Mutations in a minibinder designed against L-rhamnose mutarotase

Target, L-rhamnose mutarotase (possibly a single domain of it): MKRFCLALDLRPDPLLQEQYVRYHQHVWPEVQQSLRDAGVQDMEIYKLGDRLFMIMDVSDDFTFERKARMDAGNPKVQEWEAMMGRFQNVSADDDPYSRWQSMDRVFQLDSQSD

Starting binder: GLEEVLEETLALVGKDDEKIKEKIKELLKQLDEDDQKMYDRHLDALAEAGMTKSKVKLYVELVIFDIEMQAKQKAEQQ

Binding was never measured, and every structure and outcome described here was computed.

Step 1. Q73M was predicted to leave binding about the same. Gln73, in binder helix 4, had only grazed target Trp28, and methionine made no lasting contact. Although binder Leu58 picked up packing against target Leu16, the starting design remained the baseline.

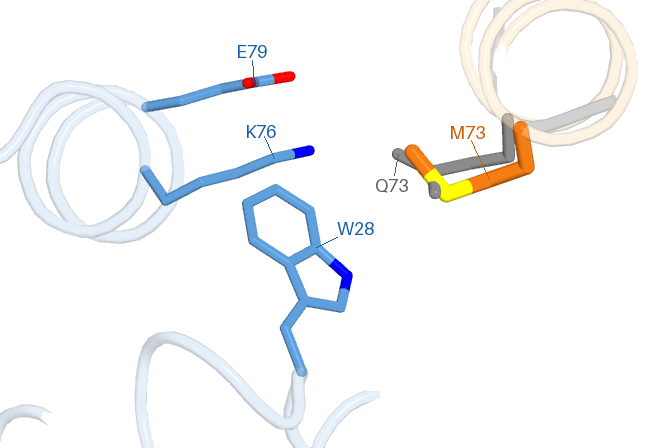
Q73M near target Trp28, Lys76 and Glu79, with the old side chain in gray, the new one in orange and target residues in blue. Only one of the repeated predictions is pictured each time, with dashes for its possible hydrogen bonds; the text counts only contacts that most of the models share.

Step 2. The predicted outcome of L62M with E76F was a loss of engagement. In helix 4, Leu62 had packed against target Leu15 and Leu16, while Glu76 had formed a salt bridge with target Lys76, close to the like-charged Glu79. The mutant could not be placed confidently on the target. Either a more flexible side chain at the leucine patch or the lost charge pair may have been responsible. Neither mutation was kept.

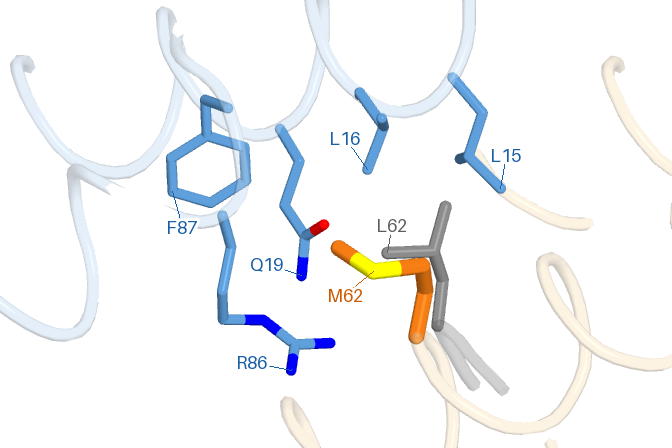
L62M with target Leu15, Leu16, Gln19, Arg86 and Phe87.

Step 3. Against the target, K21R with L58I made for a better predicted binder. Position 21, in helix 2, had no steady target contact with either side chain. In helix 4, Leu58 had packed on target Asp13, and Ile58 reached Leu16 as well. Binder Leu62 gained packing on target Gln19 and Phe87, while binder Tyr39 lost its hydrogen bond to Gln19. Broader packing plausibly explained the gain, though neither mutation was tested alone. Both entered the baseline.

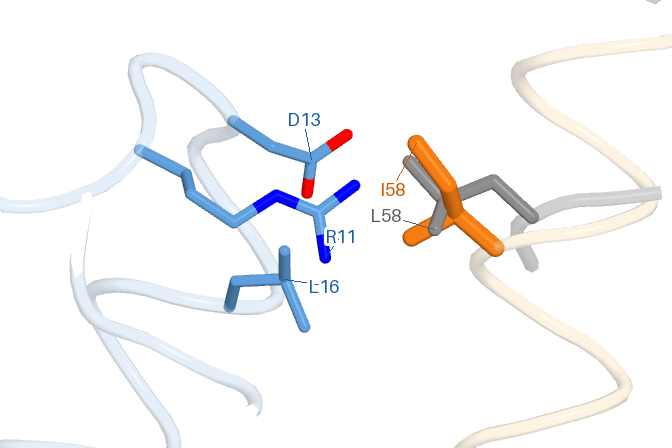
L58I with target Arg11, Asp13 and Leu16.

Step 4. D34Y with D66L was predicted to make the design bind far worse. Asp34, in helix 3, had only brushed target Arg22, but Asp66, in helix 4, had hydrogen-bonded to target Gln19 and Tyr23. No reliable bound arrangement emerged. Leucine cannot supply those bonds, which made D66L the likelier cause, although the bulky tyrosine may have contributed. Both were discarded.

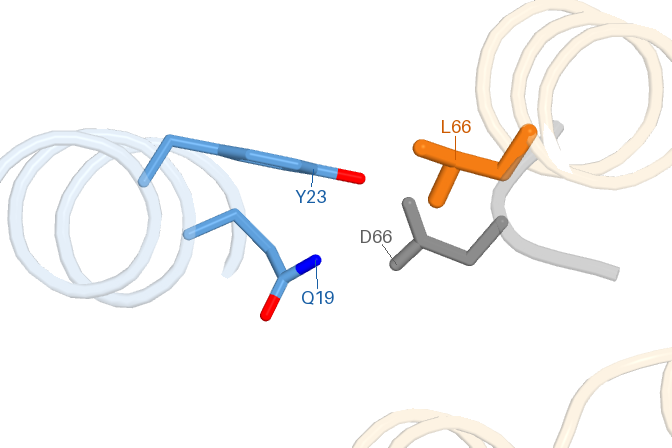
D66L with target Gln19 and Tyr23.

Step 5. The computed outcome of D44E for engagement was an improvement. Neither side chain at this helix 3 position made steady contact with the target, so the contacts did not explain it. Glutamate generally suits helices better than aspartate and may have steadied this one. D44E joined the baseline.

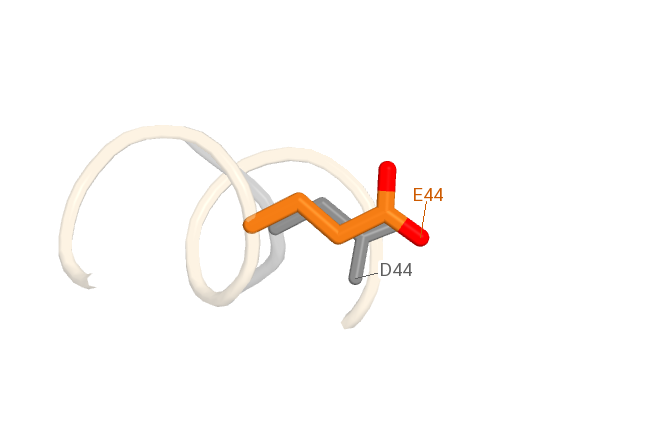
D44E, with no target residue near enough to be drawn.

Step 6. E76D made for a worse binder in the model. In this baseline, binder Glu76 touched target Lys76 only lightly. The shorter aspartate lost that contact, and binder Ile58 no longer packed on target Asp13. Shorter reach or a less stable end to helix 4 might have been the cause. Glu76 was retained.

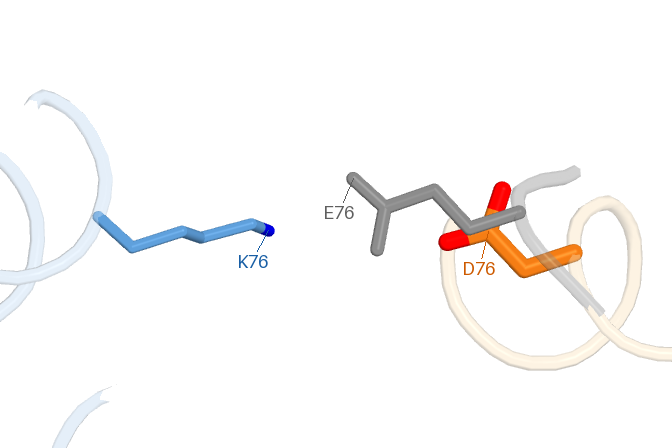
E76D with target Lys76.

Step 7. I20A was predicted to weaken binding greatly. Neither residue at this helix 2 position had a steady target contact, yet binder Ile58 lost its packing on target Asp13. Removing a large hydrophobic side chain may have loosened the binder's own fold and shifted its binding face. The baseline was unchanged.

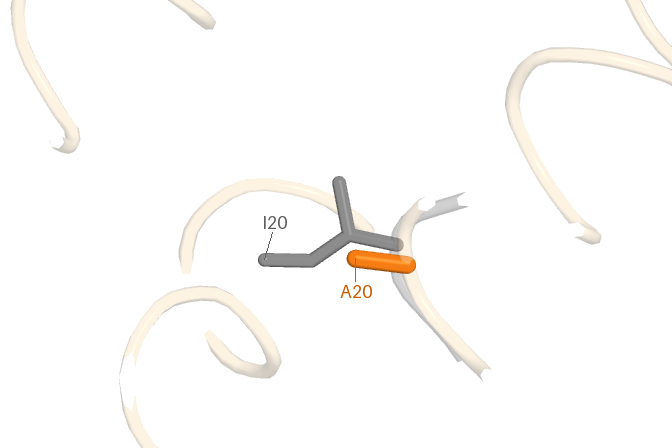
I20A, with no target residue close enough to be shown.

Step 8. The predicted outcome of L28I with A49E was better engagement. Position 28 in helix 2 and position 49 in helix 3 lacked steady target contacts both before and after. The contacts therefore offered no explanation, and the gain could not be assigned to either mutation. Both were carried into the baseline.

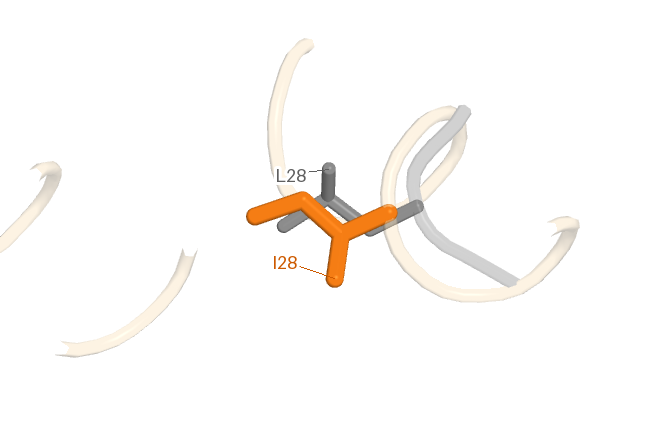
L28I, with no target residue within drawing range.

Step 9. Y39H with E61D made for a far worse predicted binder. Tyr39, in helix 3, had packed on target Leu15, and Glu61, in helix 4, had been in marginal contact with target Arg86. The mutant's position on the target was uncertain. Histidine, smaller and more polar, may have covered Leu15 poorly, while aspartate may have weakened helix 4. Neither was adopted.

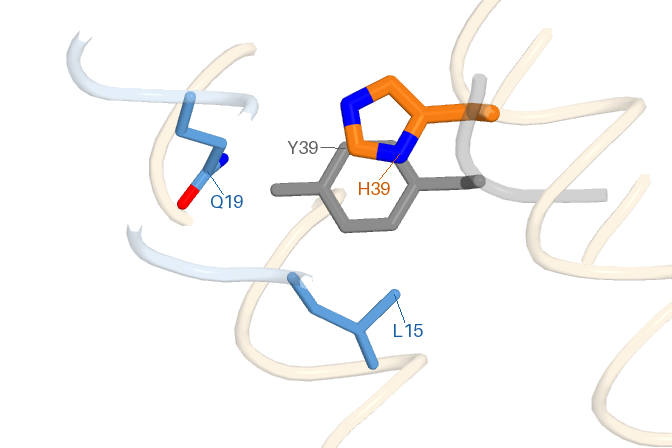
Y39H with target Leu15 and Gln19.

Step 10. I20A, now applied to the newer baseline, was predicted to make binding far worse. Ile20 still had no steady target contact, but this time the mutant could not be docked with confidence. A large loss in both backgrounds supported a structural role for Ile20, which was retained.

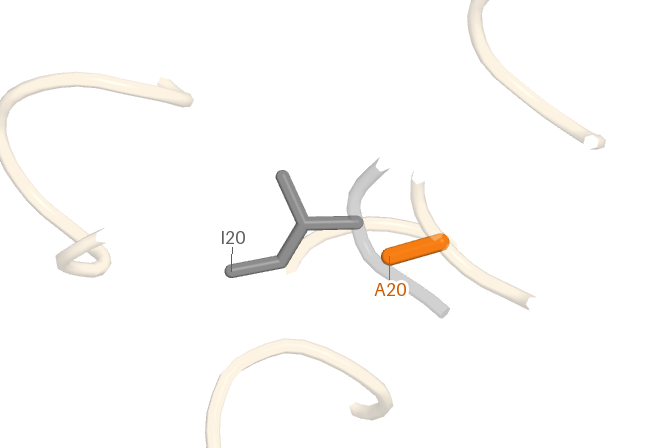
I20A in the newer baseline, with no target residue near enough to be drawn.

Step 11. The modelled outcome of M38L with Y39F, both in helix 3, was a large loss of engagement. Met38 had lain across target Leu15, Glu18, Gln19 and Arg22, whereas the shorter, branched leucine kept only Glu18 and Arg22. Phe39 packed on Leu15 as tyrosine had. The reduced coverage at position 38 was a plausible cause, but loss of the tyrosine hydroxyl could not be excluded. The pair was dropped.

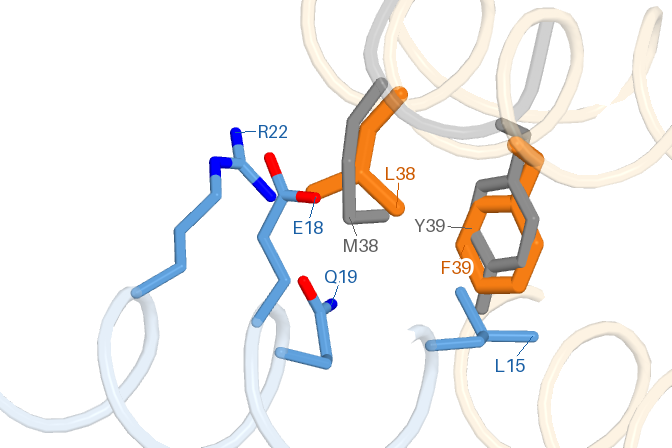
M38L and Y39F with target Leu15, Glu18, Gln19 and Arg22.

Step 12. Against the target, K72L made for a worse predicted binder. Lys72, in helix 4, had formed a salt bridge with target Glu79, which the uncharged leucine only skimmed. This suggested that the position needed a positive charge to complement the carboxylate. Lys72 stayed.

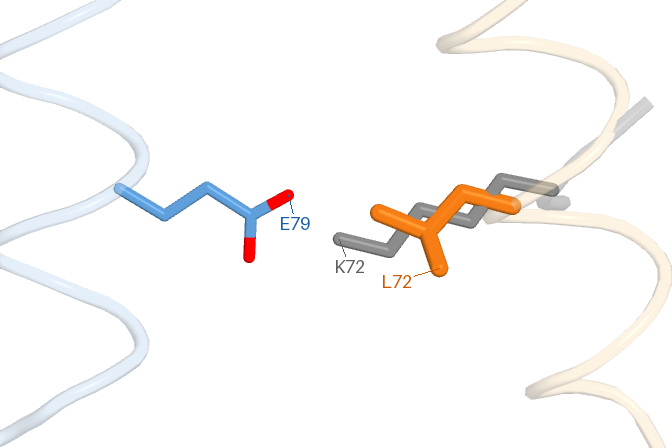
K72L with target Glu79.

Step 13. Y39F with R41E was predicted to make the design bind far worse. Phe39 preserved the packing on target Leu15. Arg41, also in helix 3, had formed a salt bridge with target Glu18, whereas Glu41 made no steady contact. Charge reversal opposite an acidic residue was a likely cause, but Y39F was shared with the large loss in step 11 and may have mattered in both. Neither mutation was kept.

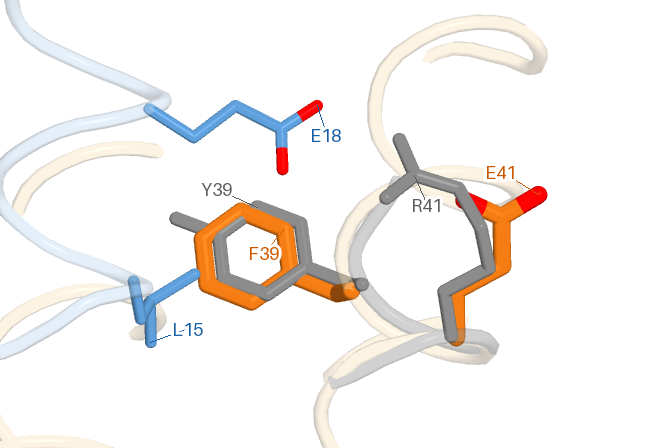
Y39F and R41E with target Leu15 and Glu18.

Step 14. The predicted outcome of E61R for engagement was a large loss. Glu61, in helix 4, had made only slight contact with target Arg86, and arginine placed a second positive charge beside it. Repulsion was the probable reason, showing how even a marginal contact may restrict the charge a position can carry. The baseline kept Glu61.

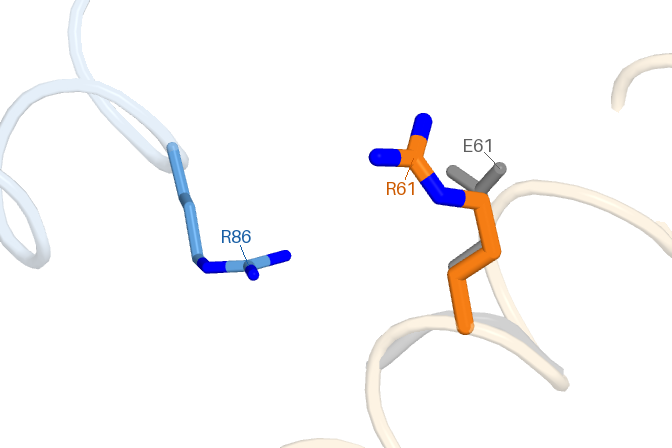
E61R with target Arg86.

Step 15. A71R made for an essentially unchanged binder in the model. Neither alanine nor arginine at this helix 4 position engaged the target steadily, which probably explained why the added bulk and charge were tolerated. The mutation was not carried forward.

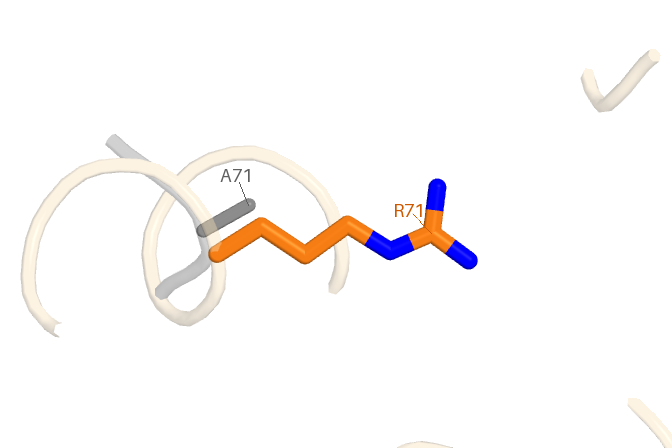
A71R, with no target residue close enough to be shown.

Step 16. M69S was predicted to make binding worse. Met69, in helix 4, had packed against target Trp28, while serine merely grazed target Tyr23. The small polar side chain apparently lacked the reach and nonpolar surface to cover the indole ring. Met69 was retained.

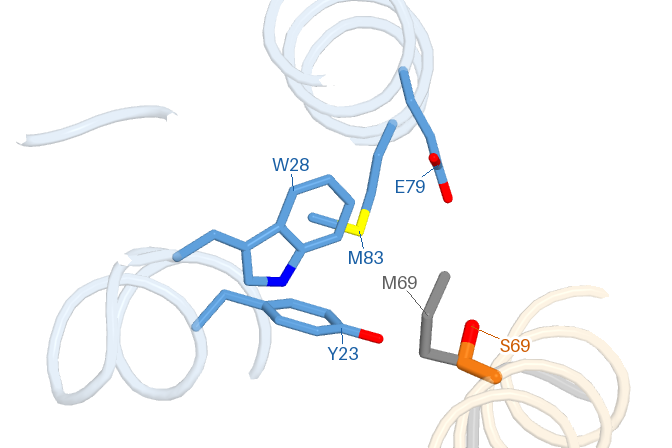
M69S with target Tyr23, Trp28, Glu79 and Met83.

Step 17. The computed outcome of D17E for engagement was no appreciable change. This helix 2 position had no steady target contact with either residue, and the mutation conserved its charge. The baseline stood.

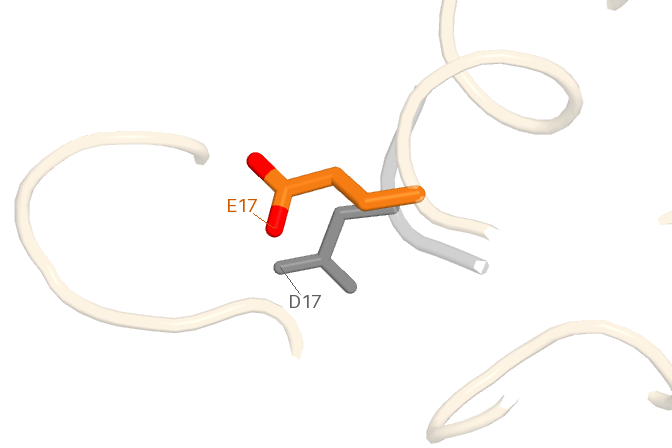
D17E, with no target residue within drawing range.

The best design was the baseline established in step 8, carrying K21R, L28I, D44E, A49E and L58I. It was predicted to bind far better than the starting design, with a confidently modelled interface.

Final binder: GLEEVLEETLALVGKDDEKIREKIKELIKQLDEDDQKMYDRHLEALAEEGMTKSKVKIYVELVIFDIEMQAKQKAEQQ

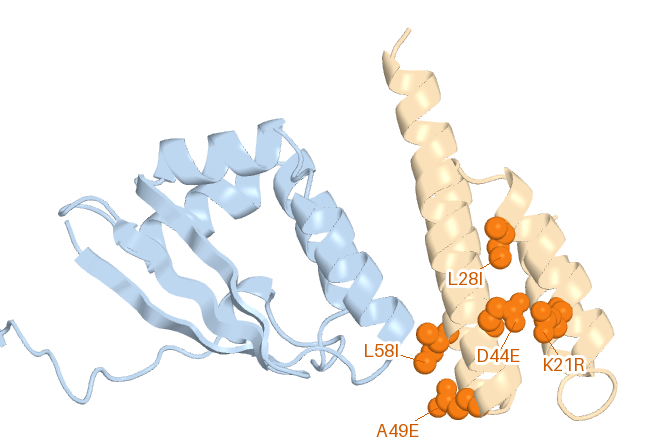
The final complex, with the target in pale blue, the binder in pale orange and side chains that differ from the start as orange spheres.

The predictions favored a binder whose helices 3 and 4 covered target Leu15 and Leu16 with hydrophobic or aromatic side chains. Met38, Tyr39, His42 and Tyr59 packed on Leu15, Ile58 on Leu16, and Leu62 on both as well as on Gln19 and Phe87. Further along helix 4, Phe65 lay against target Met83 and Arg86, and the long side chain of Met69 reached Trp28.

Around this packing, the favored design matched the target's polar groups. Binder Asp35 paired with target Arg22, Arg41 with Glu18 and Lys72 with Glu79, while His42 hydrogen-bonded to Glu18 and Asp66 to Gln19 and Tyr23. Asp35, His42, Tyr59 and Phe65 were never mutated, so their roles rested on modelled contacts alone.

Single mutations argued against a positive charge at binder position 61, a neutral replacement for Lys72, and shortening Met69, Glu76 or the apparently structural Ile20. Paired mutations argued less directly against replacing Met38, Tyr39, Arg41, Leu62 or Asp66. Of the retained mutations, only L58I contacted the target, so the predictions also favored attention to residues away from the interface, such as Glu44, that may support the binding helices.